# Editing a minibinder against a thioredoxin family protein

A tryptophan lies on one strand of the target, flanked by acidic and basic residues, and a 70-residue minibinder lays a strand of its own alongside it. The target is a thioredoxin family protein from a Gemmatimonadota bacterium, possibly one domain of it.

Target: MKSCSVELVYFSGCPNAGLARDNIRAALLEVGRDDRWVEWDQEEAATPARYKPFSSPTVLVNGQDVQDVMGSPGTGMGRSCRAGDTPSVHQIVKAIRGNG

Starting binder: SIFDEFPDAVLYAIEPLPDDRSYGLWFKYADGRKVYVRVRLSAAQARRIERELARSPDGTLSAREARRLA

Every structure and binding effect here is computed, not measured.

That tryptophan is the target's W37. The binder's third strand pairs with this stretch through backbone hydrogen bonds: K34 to target E39, Y36 to target W37, and R38 to target D35. Binder E5, K34 and R38 form salt bridges with target R36, E44 and D35, respectively. Binder W26 rests on target E39, V37 on target R36, D31 on target W40, and R33 on target V38 and W40.

Edits always refer to the binder. Each design is made from, and compared with, the best design so far.

## Design 1: I2F/E5R

What happens when the N-terminal loop gains an aromatic ring and swaps a negative charge for a positive one?

Prediction: a large loss. Binder I2 had grazed target R36 and E5 had formed a salt bridge with it, but the variant has no reliable bound pose. Replacing that attraction with two facing arginines is a plausible cause, though the bulkier F2 may contribute.

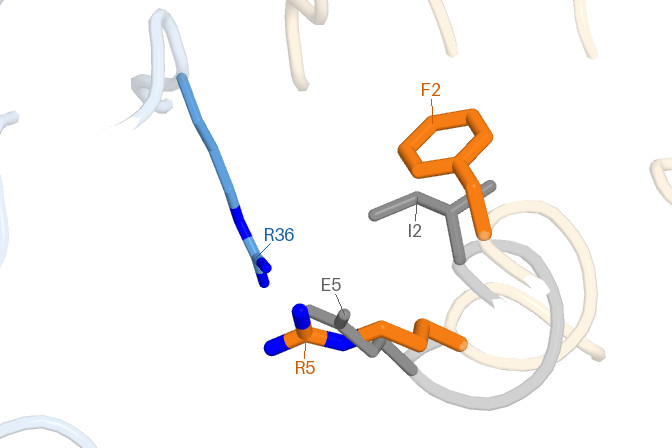
E5R and I2F near target R36, with old side chains gray, new ones orange and target residues blue. These views use one predicted model apiece and draw its polar contacts as dashes; the description keeps to bonds found in a majority of the models.

## Design 2: W26H/G32V/V37E

How does the sheet respond to a smaller ring in strand 2, plus a valine and an acid in strand 3?

Prediction: strongly deleterious. The model cannot place this binder with confidence. Histidine offers target E39 less surface than tryptophan did, valine may crowd the spot where glycine skimmed target W40 and A46, and glutamate replaces a nonpolar contact with target R36. Any of these could be responsible.

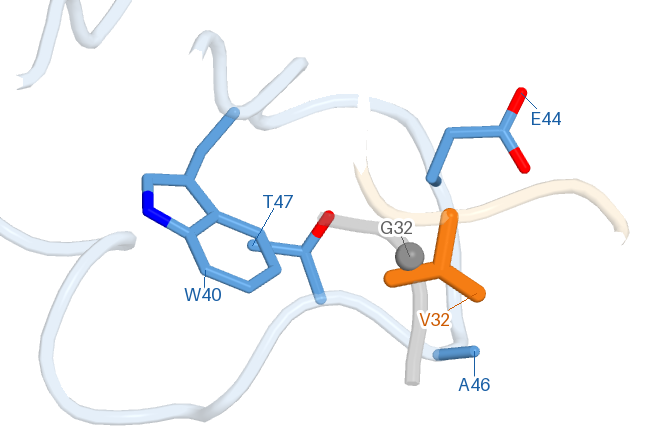
G32V beside target W40, E44, A46 and T47.

## Design 3: L17F/A43R

What follows from enlarging a loop leucine and putting arginine in the first helix?

Prediction: a gain, and both edits are carried forward. Binder L17 had no lasting contact, whereas F17 lies against R25 on a target helix. Aromatic rings pair well with arginine's flat, charged end, which may explain the gain. Position 43 makes no steady contact before or after.

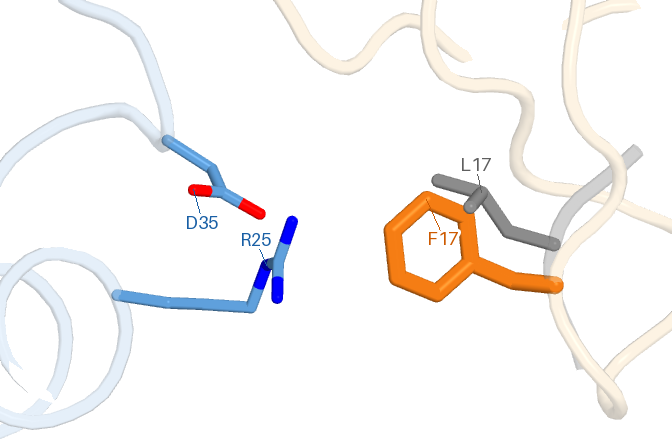
L17F with target R25 and D35.

## Design 4: D31M/G32N

Where the binder enters strand 3, what do methionine and asparagine do in place of aspartate and glycine?

Prediction: affinity decreases sharply. Both original residues only brushed the target around W40 and A46, yet no dependable pose remains. Those light contacts explain little. Glycine may permit a backbone shape or close approach that larger residues do not.

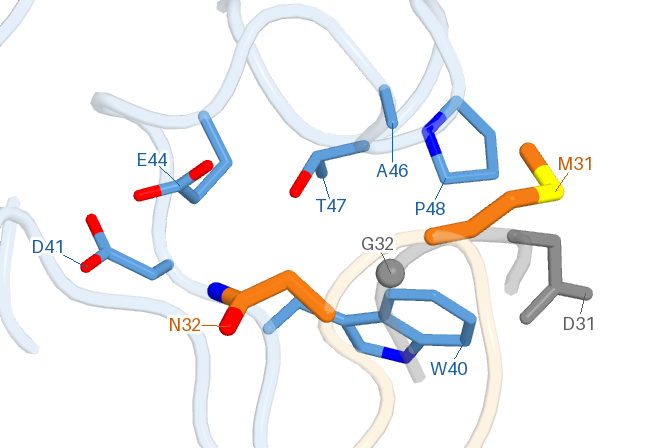
G32N and D31M near target W40, E44, A46 and T47.

## Design 5: F6Y/F17L

What if one loop phenylalanine gains a hydroxyl while another returns to leucine?

Prediction: deleterious. Binder Y6 picks up a faint contact with target R36, while L17 gives up the packing on target R25. Since R43 is still present, this supports the ring at position 17 as the source of the earlier gain, although F6Y clouds the comparison.

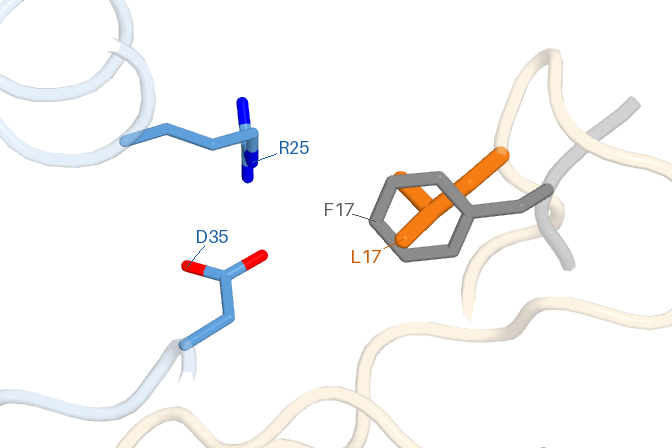
F17L with target R25 and D35.

## Design 6: D20G/G24S/Y36N

How does the binder fare with a loop glycine, a serine in strand 2 and a smaller residue in strand 3?

Prediction: beneficial, so all three edits are kept. Binder Y36 had been hydrogen bonding to target R25, and S24 now takes that role. Binder N36 retains the backbone bond and packing with target W37, while position 20 stays out of contact.

Nearby, binder E15 gains a salt bridge with target R25, P18 settles against that arginine, and F17 reaches target L29. Removing the tyrosine may let this loop close in on the helix. The gain comes even though binder K34 and R38 lose their salt bridges.

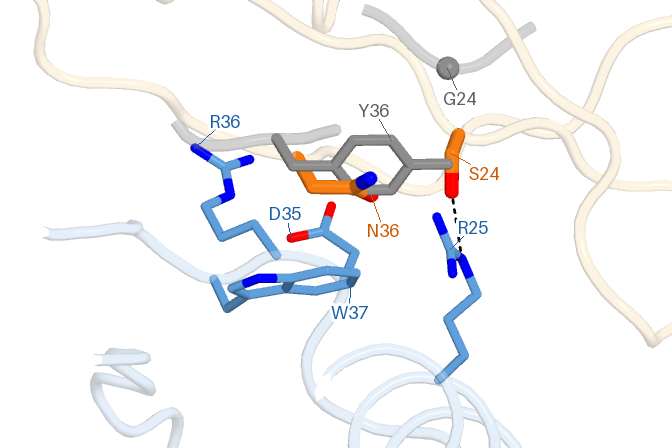
Y36N and G24S among target R25, D35, R36 and W37.

## Design 7: I2V/D31E

What comes of two conservative loop edits, one shortening a side chain and one lengthening it?

Prediction: affinity increases, and this becomes the best design so far. Binder V2 still grazes target R36 but no longer D35, and E31 brushes target A46 as aspartate did. These marginal contacts do not account for the gain.

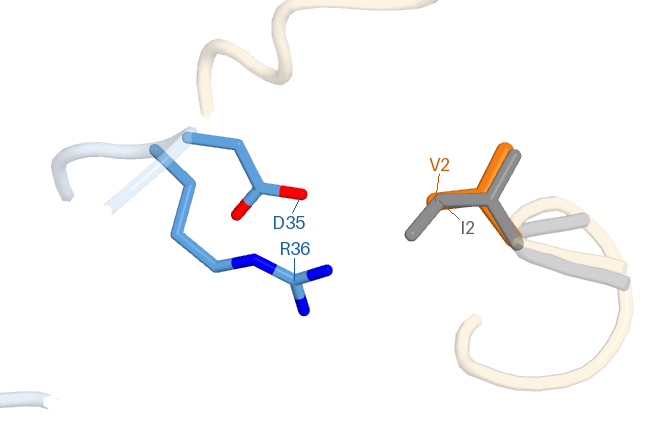
I2V near target D35 and R36.

## Design 8: F17L/W26E/K34R

Suppose the loop ring becomes leucine, the strand 2 tryptophan becomes glutamate, and a strand 3 lysine becomes arginine. What then?

Prediction: a large loss. Binder W26 had covered target R21, W37 and E39, whereas E26 brings a negative charge close to E39. Binder L17 keeps target R25 but loses L29, and the helix contacts of E15 and P18 disappear. Binder R34 adds a hydrogen bond to target Y10 and salt bridges with D41 and E44, evidently too little to offset the lost packing and likely repulsion.

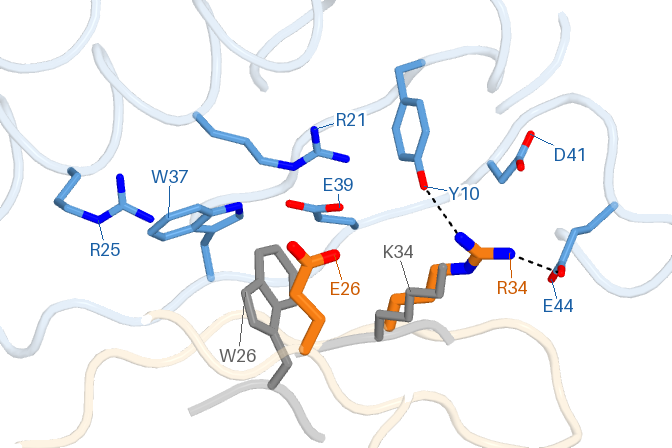
K34R and W26E with target residues including Y10, R21, W37, E39 and E44.

## Design 9: P18A/K34V

What is the effect of alanine for the loop proline, together with valine in strand 3?

Prediction: affinity falls steeply. No convincing complex emerges. Binder P18 had nestled against target R25 and L29, and alanine offers less surface and less rigidity. Valine could in principle keep the backbone bond from position 34 to target E39, so its share of the loss is unclear.

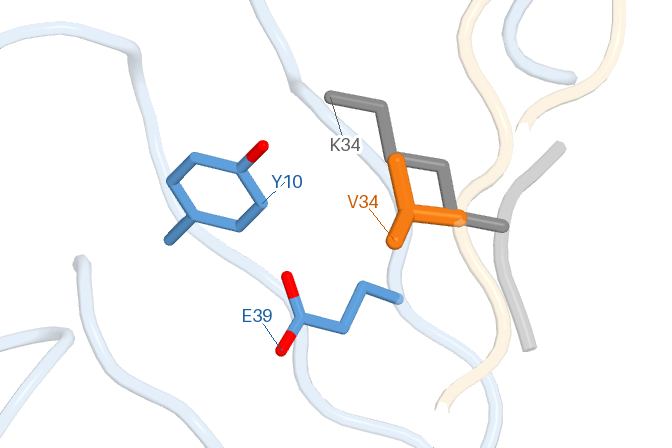
K34V near target Y10 and E39.

## Design 10: F17K/K34H

How do lysine in the loop and histidine in strand 3 compare with the residues they replace?

Prediction: strongly deleterious. The binder's placement becomes uncertain. Lysine puts a positive charge where F17 lay on target R25 and L29, probably a poor match for both. Histidine alters the residue paired with target E39, and the two effects cannot be separated.

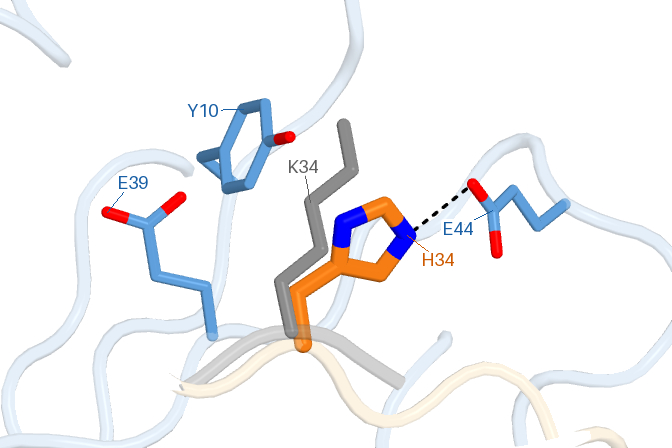
K34H near target Y10, E39 and E44.

## Design 11: F17W/V35N

What happens with a larger ring in the loop and a polar residue in strand 3?

Prediction: a large loss. Binder W17 keeps target R25 and L29 and adds L28 and W37, and binder K34 regains its salt bridge with target E44. However, binder D19 and R38 both leave target L29, perhaps displaced by the ring. Position 35 touches the target only lightly either way, but asparagine favors strands less than valine and may unsettle the pairing. More contacts at one residue need not improve the whole interface.

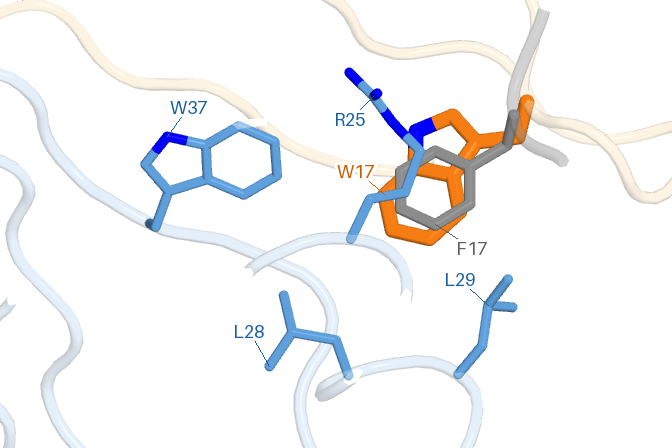
F17W among target R25, L28, L29 and W37.

## Design 12: F17D/P18E

What do two neighboring acids do in the loop?

Prediction: affinity decreases greatly. The model finds no pose it can trust. Acids might seem suited to target R25, but binder F17 and P18 had also covered target L29. The result suggests that this patch needs nonpolar surface more than extra charge.

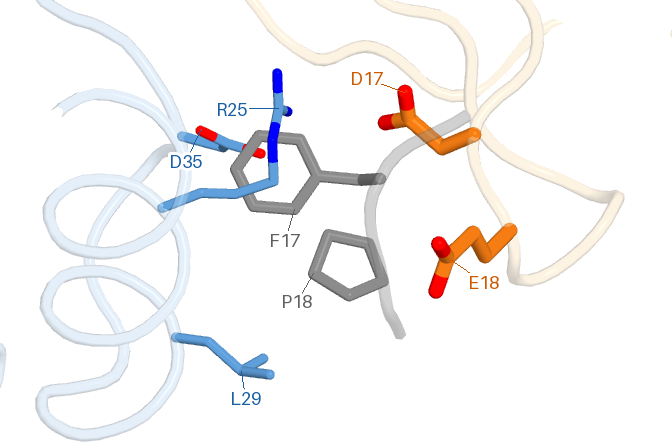
F17D and P18E near target R25, L29 and D35.

## Design 13: F17K/K34E

What if the loop takes a lysine while the strand 3 lysine reverses its charge?

Prediction: a large loss, with no well-defined complex. Binder K17 again replaces the ring beside target R25, and E34 would lie near the acidic target E39. Repulsion is plausible at both sites, but design 10 shares F17K and also suffers, so the role of K34E is unresolved.

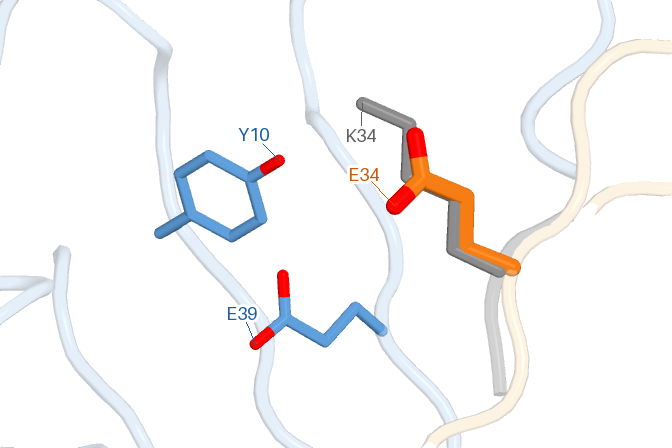
K34E, laid onto the earlier design's pose, near target Y10 and E39.

## Design 14: K34Y/R38Y

How does strand 3 take to a pair of tyrosines?

Prediction: strongly deleterious. The docking arrangement is no longer reliable. These binder positions had held backbone bonds to target E39 and D35, and R38 also leaned on target L29 and D35. Stiff, neutral rings may suit this acidic stretch less well than flexible, positive side chains.

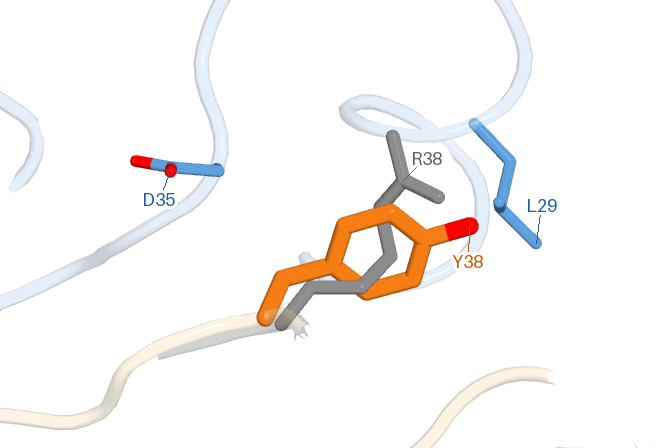
R38Y, laid onto the earlier design's pose, near target L29 and D35.

## Design 15: F17L/S24G/N36Y

What results from restoring the starting residues in the loop and in strands 2 and 3?

Prediction: affinity drops markedly. Binder L17 and G24 make no lasting contact, and E15 and P18 leave the target helix. Binder Y36 hydrogen bonds to target R25 again, and the salt bridges of binder K34 and R38 return. This largely reverses the changes of design 6 and suggests that covering the helix is worth more than those bridges.

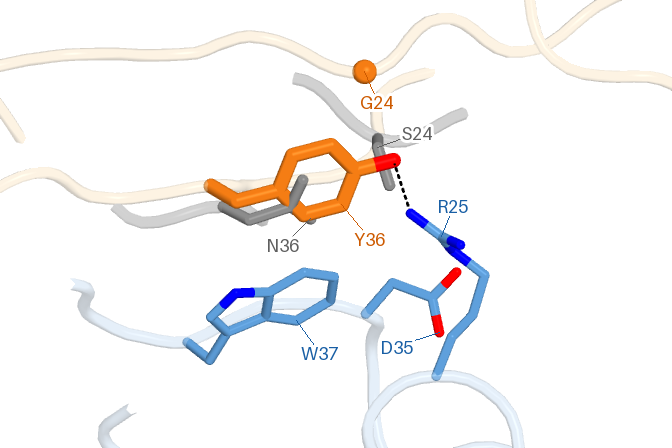
N36Y and S24G with target R25, D35 and W37.

## Design 16: K34R/N36G

Within strand 3, what do arginine for lysine and glycine for asparagine bring?

Prediction: a loss. Binder R34 reaches target Y10 and E44. Binder G36 keeps its backbone bond to target W37 but no longer packs against it. Binder F17 now touches that tryptophan, while R38 leaves target L29. The missing side chain and glycine's flexibility are plausible causes, though neither edit is tested alone.

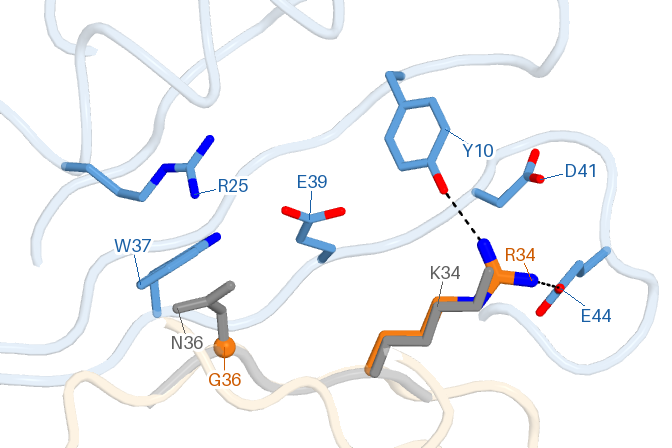
K34R and N36G with target residues including Y10, W37, E39 and E44.

## What this target wants

The best overall is design 7, which carries I2V/L17F/D20G/G24S/D31E/Y36N/A43R. It has a confidently modelled interface and a large predicted gain over the start.

Final binder: SVFDEFPDAVLYAIEPFPDGRSYSLWFKYAEGRKVNVRVRLSRAQARRIERELARSPDGTLSAREARRLA

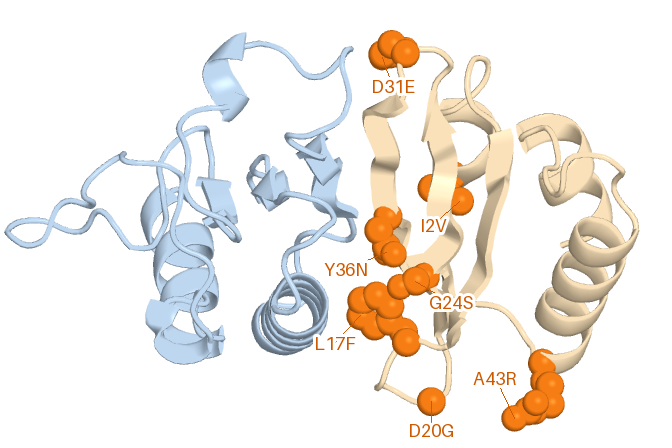
The final complex, with the target pale blue, the binder pale orange and side chains that differ from the start as orange spheres.

Because edits came in groups, preferences at single positions are inferences. The predictions favor a binder strand paired with target D35, W37 and E39, with flexible basic residues at binder positions 34 and 38 and a compact asparagine at 36. Around it, they favor binder W26 spanning target R21, W37 and E39, binder R33 against target V38 and W40, and binder V37 and an acidic E5 at target R36.

On the target helix, they favor covering R25 and L29 with the nonpolar rings of binder F17 and P18. Binder E15 and S24 supply polar partners for that arginine, and D19 and R38 add packing on the leucine.

The predictions argue against like charges facing target R36 or E39, charged residues at binder positions 17 and 18, and replacing binder G32 or the strand's V35. Phenylalanine fares best at position 17, and extra salt bridges from position 34 appear a poor trade for packing on the helix.